The target is the MATH domain of mouse TD and POZ domain-containing protein 4: KLCYRWTISNFSFFVEETEEYITSLVFSLEDNDKMTWCLRVYPTGVDEKNKDYVSLYLILLSCEKGSVWAKFEVCILNAKGEKCNTERIPSFSRIQPHQPFGFEKFITRDSFLSPAQVLTPDDKFTLLCKV

The starting design is a 75-residue minibinder: SNLSVEELEEEKKKVEKKLKELFEKGEGSKEEKKKLIRKWLKIVRKLIEDPENAEYYLGKMQQEADAMLDRVKEQ

The two are predicted to dock like this:
């Protein structure tokens, strides 16, 4: 079981264009450096039809075999550190290297900008994922 | 036609040099510097498309972009 926290700084800079993305650092389990992952976020959608959403994907970068079976859960941490907007793929799924796996429609822009939850304190967007 | 990895690295270095000069001289608007950073990011994303080099560029993209953007905010 793998947990990874990722904070995207300067988030407003990346919101300006559809199809633009930013990636996390490469991460892996401490004892399994042959299976590596990263996260990829499209702050204004992976494509034009998703421009009103944040798109978020888990990317398998390398593994010993041709694929990996995994679950995926991710949430946003608000300014108070509370979990918001949890999305999950609850069943084990077969993930191939470089095949994006996750959510075209992770969170709407309206929910993301909601004043009731402060999701980008200091222009930072924080994600917590479990693989 | 697509640029080679070597050609993409050369373009990346040109953009980095321009940004370094602007930062050191205190020249250029914030918007001009941001446009160069977006150009840099587009080049890095193309480099990530090459599986042989992807992990290297993926691991550095956020750190280097943040460093440049933080310098823009300091002006």
């Amino acid at each position: 079981k793998l947990c990874y926290r990722w904070t995207i700084s300067n988030f407003s800079f990346f919101v300006e264009e559809t199809e633009e993305y930013i990636t996390s650092l490469v991460f892996s389990l401490e004892d399994n450096d042959k299976m590596t992952w990263c996260l990829r976020v499209y702050p204004t959608g992976v494509d034009e039809k998703n421009k009103d959403y944040v798109s978020l994907y888990l990317i398998l970068l390398s593994c010993e075999k041709g694929s990996v079976w995994a679950k995926f859960e991710v949430c946003i941490l608000n300014a108070k550190g509370e979990k918001c907007n949890t999305e999950r793929i609850p069943s084990f799924s077969r993930i191939q290297p470089h095949q994006p796996f996750g959510f075209e429609k992770f969170i709407t822009r309206d929910s993301f900008l909601s004043p009731a939850q402060v999701l980008t304190p200091d222009d930072k967007f924080t994600l917590l994922c479990k693989v | 036609s697509n640029l080679s990895v070597e050609e993409l690295e050369e373009e990346k270095k040109k953009v980095e040099k321009k940004l370094k000069e602007l930062f050191e001289k205190g020249e250029g608007s914030k918007e001009e510097k941001k446009k160069l950073i977006r150009k840099w990011l587009k080049i890095v994303r193309k480099l990530i498309e090459d599986p042989e080099n992807a992990e290297y560029y993926l691991g550095k993209m956020q750190q280097e972009a943040d460093a440049m953007l933080d310098r823009v905010k300091e002006q």

The binder meets the target with its second and third helices. The site includes a helical stretch bearing Phe13 and Phe14, loops carrying Asn10, Glu16 and the run from Glu20 to Val26, and strand residues such as Trp6, Thr36 and Leu61. All structures and binding outcomes described here are computed, and none comes from an experiment.

Step 1. What does Arg45Gln + Asp66Lys do to the starting design?

Prediction: It ranks far lower and is set aside. Binder Arg45, in helix 2, originally forms a salt bridge with target Glu20 and a hydrogen bond to the Tyr21 backbone, while Asp66, in helix 3, bonds to target Asn10. The variant cannot be placed reliably on the target, so its contacts are unknown.

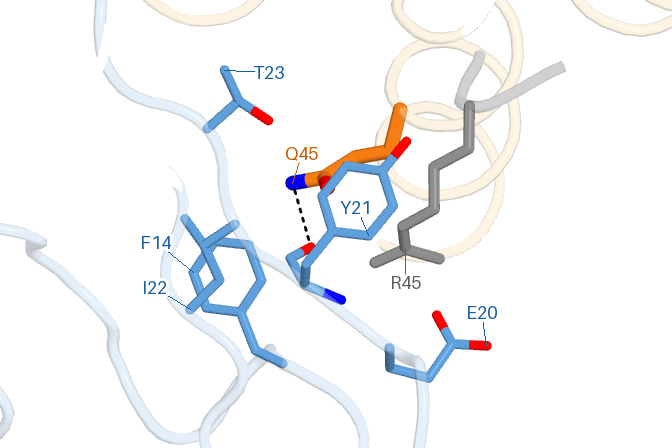
Arg45Gln near target Glu20 and Tyr21, with the old side chain gray, the new one orange and target residues blue. The close-ups each come from a single predicted structure, whose polar contacts are dashed; a bond that most other predictions lack is treated as absent in the text.

Step 2. How does the starting design respond to Glu49Asp + Asp66Asn?

Prediction: It is predicted to bind more tightly, and becomes the best design so far. In helix 2, Glu49 has no lasting partner, whereas the shorter Asp49 hydrogen-bonds to target Tyr21. Asn66 keeps the bond to target Asn10 without the charge, and binder Arg45 gains a salt bridge to target Glu17. Either mutation could be responsible, and both carry forward.

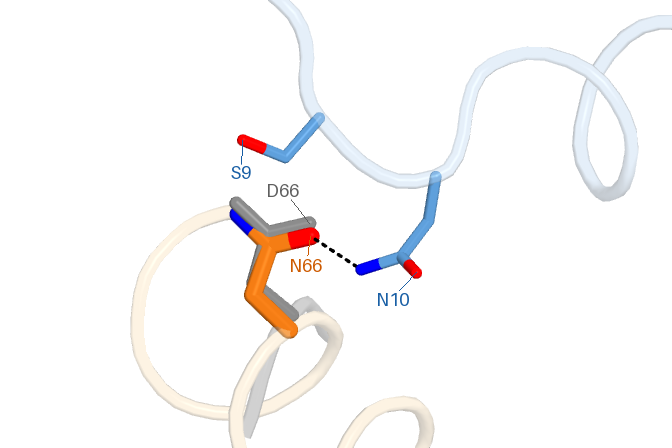
Asp66Asn beside target Ser9 and Asn10.

Step 3. What follows from Met61Tyr + Asn66Asp in this new design?

Prediction: Predicted affinity is slightly lower, and neither mutation stays. In helix 3, Tyr61 rests on target Thr23 where methionine meets Ile22, and the restored Asp66 only grazes target Ser9 and Asn10. The lost hydrogen bond to Asn10 may matter, although aspartate does make it in the starting design.

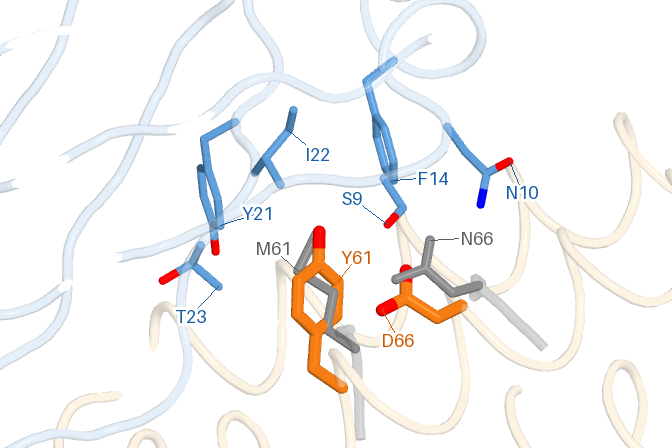
Met61Tyr + Asn66Asp with target Asn10, Ile22 and Thr23.

Step 4. Does Glu55Asp, in helix 3, make a difference?

Prediction: The rank is about the same, so Glu55 remains. Glutamate lies against target Val26 and Leu61 and hydrogen-bonds to Thr36. Aspartate, one carbon shorter, hardly reaches this patch, which suggests that these contacts add little or that a new salt bridge from binder Asp49 to target Arg40 compensates.

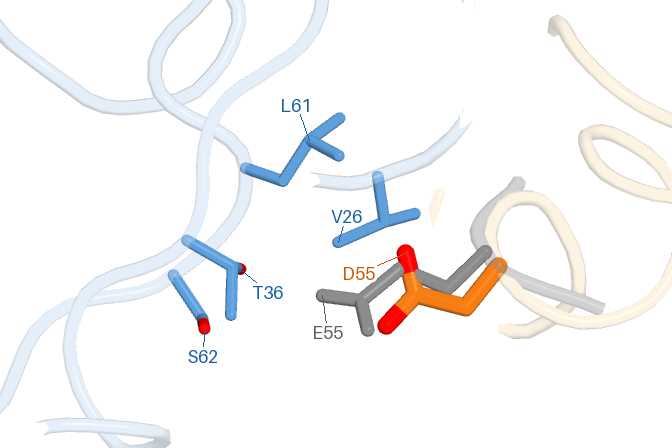
Glu55Asp among target Val26, Thr36, Leu61 and Ser62.

Step 5. How does Arg38Tyr + Leu41Val, both in helix 2, fare?

Prediction: This is a far poorer predicted binder, and it is dropped. Binder Arg38 covers target Phe13, bonds to its backbone and pairs with Glu16. Tyrosine keeps the ring contact and finds target Glu20, but gives up the backbone bond and the salt bridge. Leu41 spans target Phe13 and Phe14, while the smaller valine reaches only Phe14. Both losses plausibly contribute.

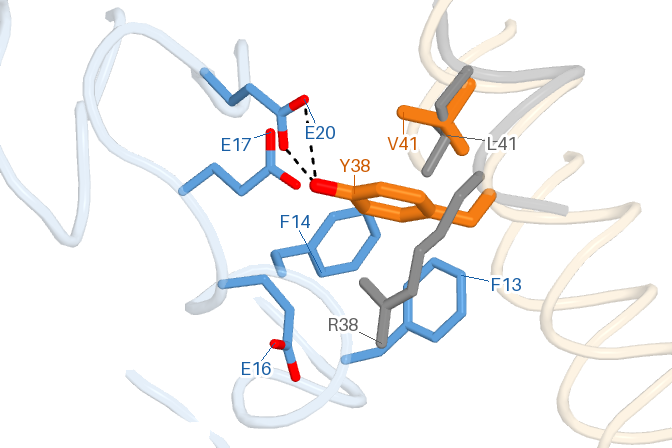
Arg38Tyr + Leu41Val with target Phe13, Phe14, Glu16 and Glu20.

Step 6. What if the pair is Arg38Tyr + Ile48Val?

Prediction: Predicted affinity is again far lower, so the best design so far stands. Tyr38 lies along target Phe13, Glu17 and Glu20 but cannot form the salt bridge to Glu16. Trimming binder Ile48 in helix 2 nearly removes its contact with target Tyr21. The shared mutation points to Arg38, though neither step tests it alone.

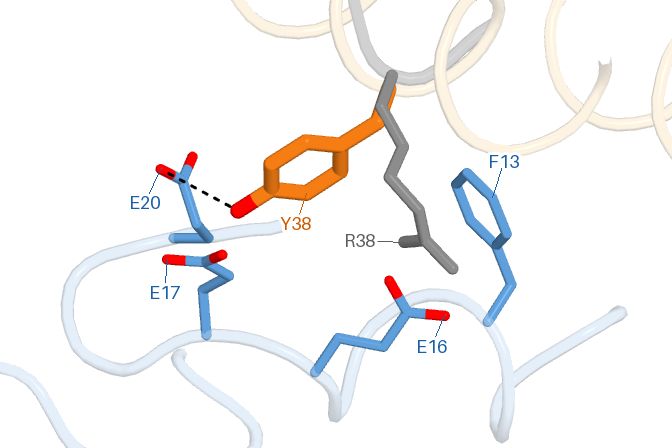
Arg38Tyr beside target Phe13, Glu16, Glu17 and Glu20.

Step 7. Where does Arg45Gln + Pro51Arg rank?

Prediction: It ranks far lower and is not kept. Gln45 still bonds to the target's Tyr21 backbone and reaches Glu19, but a neutral amide cannot reproduce arginine's salt bridges to Glu17 and Glu20. In the binder's loop, Pro51 leans on target His98, whereas Arg51 finds no regular partner. The binder also shifts on the target, making the causes hard to separate.

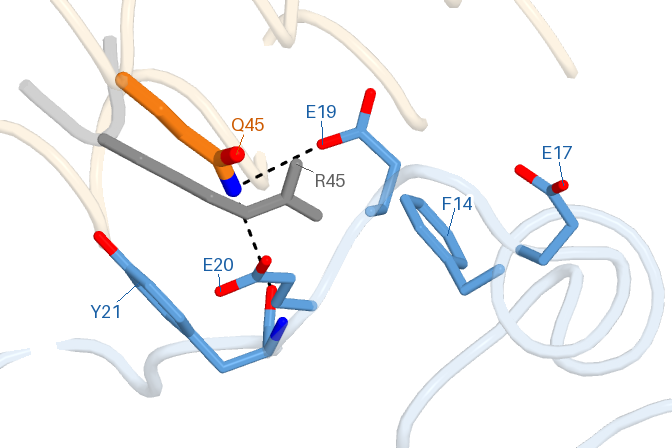
Arg45Gln with target Glu17, Glu19, Glu20 and Tyr21.

Step 8. What is the effect of Asp49Glu + Glu52Lys?

Prediction: The variant is predicted to bind more weakly and is discarded. Returning to glutamate at binder position 49 removes the hydrogen bond to target Tyr21, and binder Arg45 loses its pairing with target Glu17. Loop position 52 has no persistent contact with either side chain. This fits a useful role for Asp49, although the charge reversal could also matter.

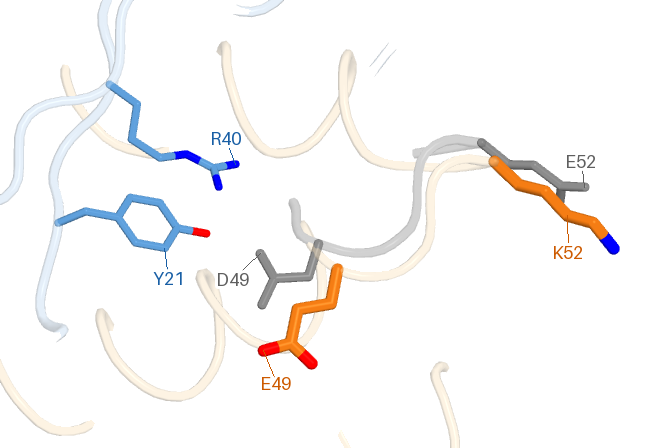
Asp49Glu + Glu52Lys, shown with target Tyr21 and Arg40.

Step 9. How does Pro51Tyr + Leu58Ile compare with the best design so far?

Prediction: It is a poorer predicted binder, and the pair is left behind. Tyr51 loses proline's contact with target His98. In helix 3, Leu58 sits against target Thr23, Cys38 and Leu61, but Ile58 meets Tyr21 as the binder changes position. Proline restricts the backbone, so replacing it may alter how the loop sets the helices.

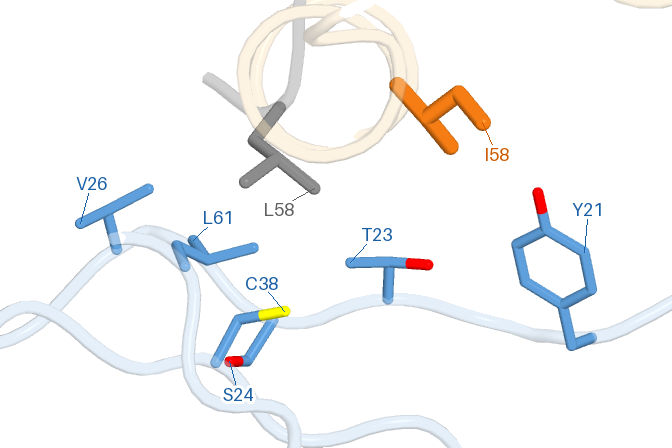
Leu58Ile near target Tyr21, Thr23, Cys38 and Leu61.

Step 10. What comes of Glu55Gln + Leu69Met, both in helix 3?

Prediction: Predicted affinity is lower, and both are declined. Gln55 retains the hydrogen bond to target Thr36 but leaves Val26 and Leu61. Met69 keeps leucine's contacts with target Asn10 and Phe13 but misses Phe14, and binder Arg38 loses its bond to the Phe13 backbone. Since position 55 tolerates aspartate, position 69 seems the likelier cause.

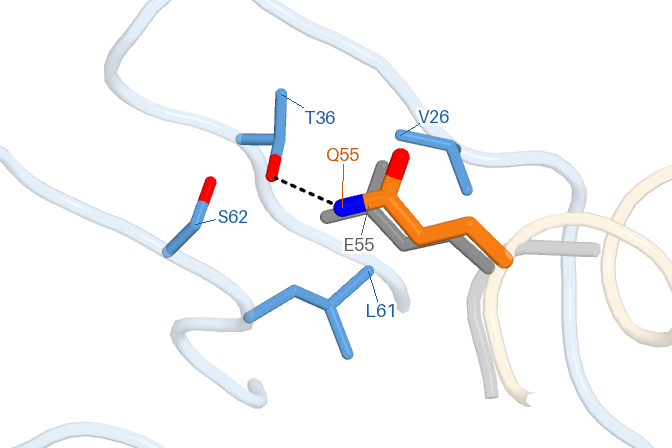
Glu55Gln beside target Val26, Thr36 and Leu61.

Step 11. What happens with Arg38Phe + Asp70Leu?

Prediction: The design ranks far lower and goes no further. Phenylalanine cannot supply arginine's salt bridge to target Glu16 or its bond to the Phe13 backbone. Nor can leucine, in helix 3, replace Asp70's hydrogen bond to target Asn10. No dependable bound arrangement emerges, so this reasoning rests on the old contacts alone.

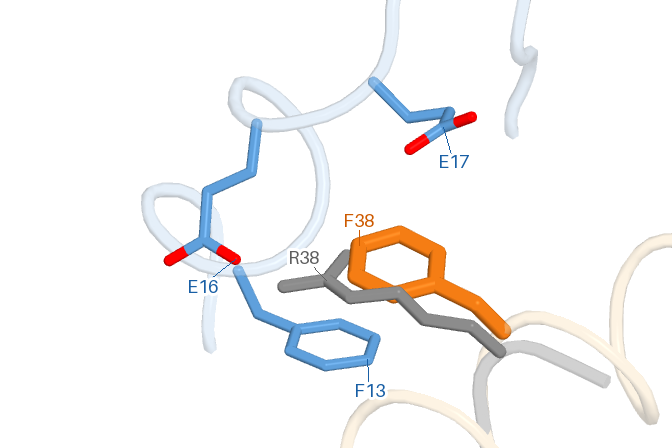
Arg38Phe with target Phe13, Glu16 and Glu17.

Step 12. What does Leu58Ile do by itself?

Prediction: Predicted affinity is slightly higher, and Ile58 joins the best design so far. It keeps target Thr23 and Leu61 and exchanges Cys38 for Leu25 and Val26. Branching nearer the backbone may suit this surface a little better than leucine's shape does. The result also implicates Pro51Tyr, alone or through the pairing, in the decline at step 9.

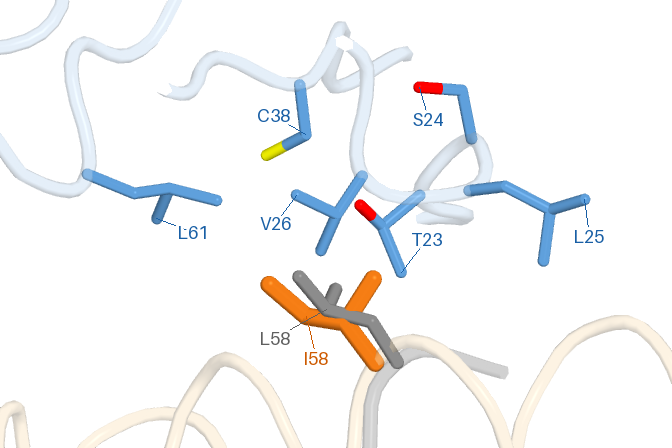
Leu58Ile among target Thr23, Leu25, Val26, Cys38 and Leu61.

Step 13. How does the updated design take Leu69Gln?

Prediction: It is predicted to bind more weakly, so Leu69 stays. Like methionine earlier, glutamine touches target Asn10 and Phe13 but not Phe14, and binder Arg38 again loses its backbone bond to Phe13. A branched nonpolar side chain appears to fit this aromatic patch better than a longer, flexible one.

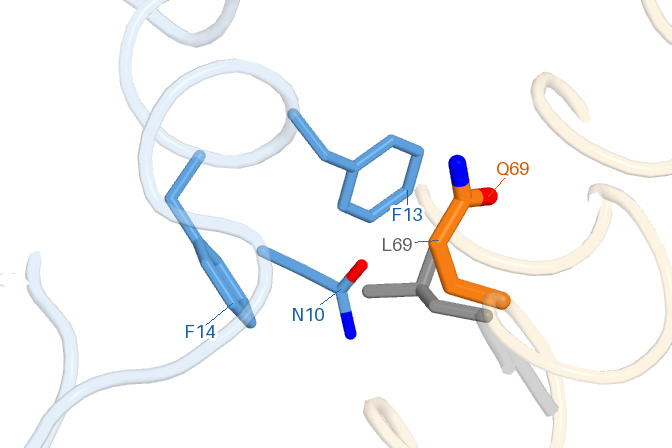
Leu69Gln beside target Asn10, Phe13 and Phe14.

Step 14. What results from Lys20Asp + Ile58Ala?

Prediction: Predicted affinity is essentially unchanged, and the pair is not adopted. Binder position 20, in helix 1, makes no sustained contact before or after. Ala58 merely brushes the target loop from Thr23 to Val26, giving up most of isoleucine's packing. The contacts do not explain why this costs so little, but bulk at position 58 seems dispensable.

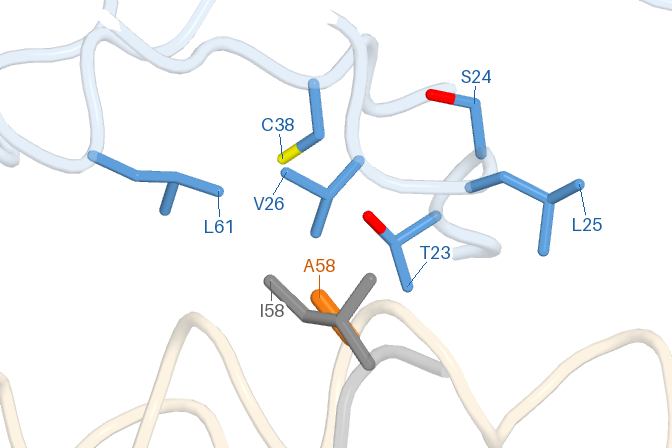
Ile58Ala with target Thr23, Ser24, Leu25 and Val26.

Step 15. How does Arg45Phe + Leu69Phe turn out?

Prediction: It is a far poorer predicted binder and is rejected. Phe45 stays against target Tyr21 but forfeits the salt bridges to Glu17 and Glu20 and the side-chain bond to Tyr21's backbone. Phe69 has the same partners as leucine, yet binder Ile37, Arg38 and Leu41 all lose their packing against target Phe13. Lost charge and crowding by a larger ring are both possible causes.

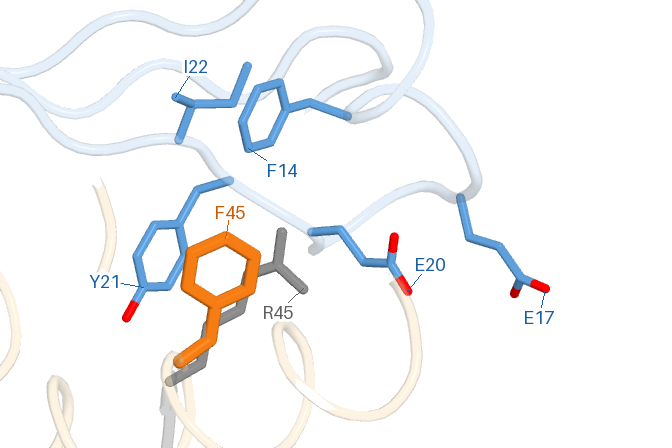
Arg45Phe near target Glu17, Glu20 and Tyr21.

Step 16. Does Gln62Phe, in helix 3, alter the ranking?

Prediction: It ranks about level, and Gln62 is retained. Glutamine touches target Leu25 and bonds to its backbone, while phenylalanine lies across target Trp6, Ser24 and Leu25. The added nonpolar contact may roughly repay the missing hydrogen bond.

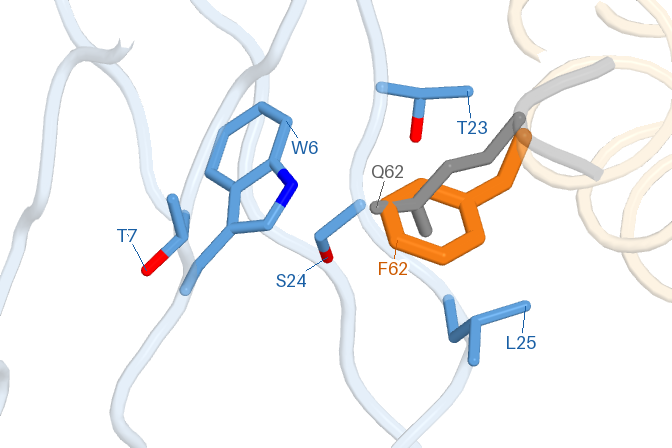
Gln62Phe with target Trp6, Ser24 and Leu25.

Step 17. What is the outcome of Val44Met + Met61Phe?

Prediction: This is a better predicted binder, and it becomes the best design so far. Binder Met61 touches only target Thr23, whereas Phe61 also reaches Phe14 and Ile22, plausibly burying more hydrophobic surface. Position 44, in helix 2, has no stable target contact either way, so any contribution from it is probably indirect.

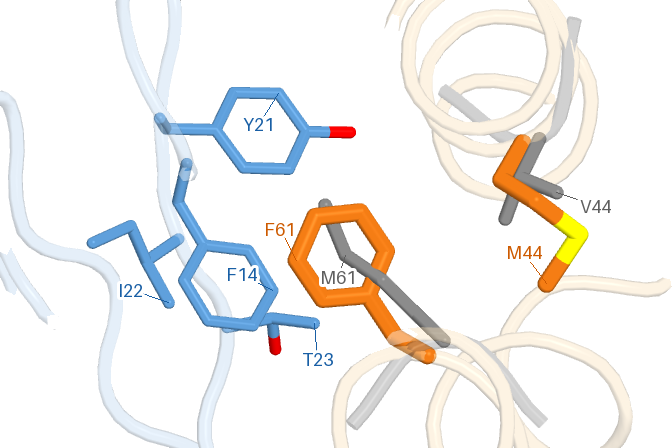
Val44Met + Met61Phe with target Phe14, Ile22 and Thr23.

Step 18. What does Phe61Met do with Met44 left in place?

Prediction: Predicted affinity is lower, so Phe61 is kept. Methionine gives up target Phe14 and Ile22 and only skims Tyr21 and Thr23, while binder Gln62 moves from target Trp6 to Leu25. This reversal isolates position 61 and supports crediting the ring for at least part of the previous gain.

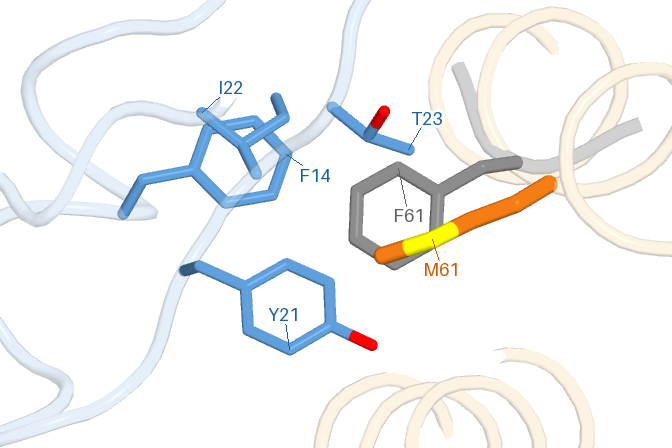
Phe61Met beside target Phe14, Tyr21, Ile22 and Thr23.

Step 19. How does Arg45Gln + Phe61Tyr compare?

Prediction: It is predicted to bind far more weakly, and neither mutation is taken up. Gln45 holds on to target Tyr21 but loses arginine's contact with Glu20 and its bond to the Phe14 backbone. Tyr61 keeps target Ile22 and Thr23 but also loses Phe14, perhaps because its hydroxyl is awkward to bury. Every variant lacking Arg45 ranks far lower, though each carries a second mutation.

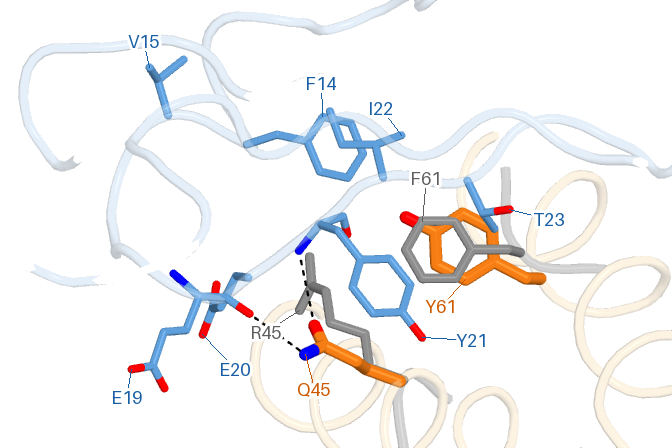
Arg45Gln + Phe61Tyr with target Phe14, Glu20, Tyr21, Ile22 and Thr23.

The best design overall comes from step 17. It carries Val44Met + Glu49Asp + Leu58Ile + Met61Phe + Asp66Asn, ranks far higher than the start, and has a confidently modelled interface.

Its sequence is: SNLSVEELEEEKKKVEKKLKELFEKGEGSKEEKKKLIRKWLKIMRKLIDDPENAEYYIGKFQQEANAMLDRVKEQ

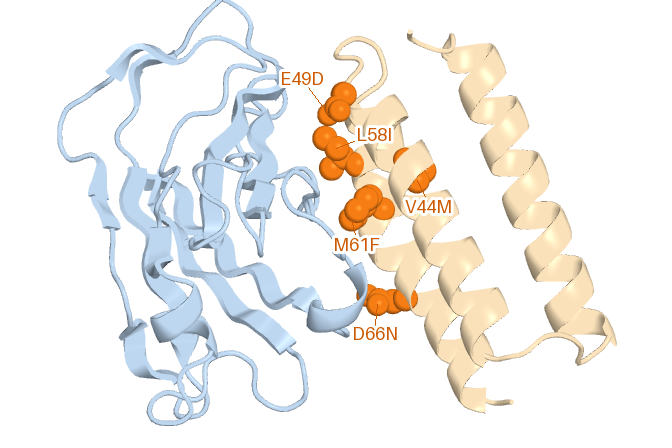
The final complex, with the target pale blue, the binder pale orange and side chains that differ from the start as orange spheres.

For this target, the predictions favor nonpolar cover over Phe13 and Phe14, supplied by binder Ile37, Leu41, Phe61, Ala65 and Leu69. The clearest evidence, from single mutations, is for phenylalanine over methionine at position 61 and leucine over glutamine at 69.

Beside that patch, they favor arginine at binder positions 38 and 45, where a long, positive side chain can lie along the target, bond to its backbone and complement the acidic loop from Glu16 to Glu20. This is inferred from paired mutations, as is the value of a short acid at 49 facing target Tyr21 and Arg40, proline at 51 against target His98, and a neutral amide at 66 beside target Asn10.

There is more freedom at binder positions 55, 58 and 62, where aspartate, alanine and phenylalanine, respectively, leave the rank about the same, although isoleucine at 58 has a slight edge over leucine. The changes to avoid are those that replace either arginine with a neutral or aromatic residue, remove the loop proline, or put polar or flexible side chains against the target's phenylalanines.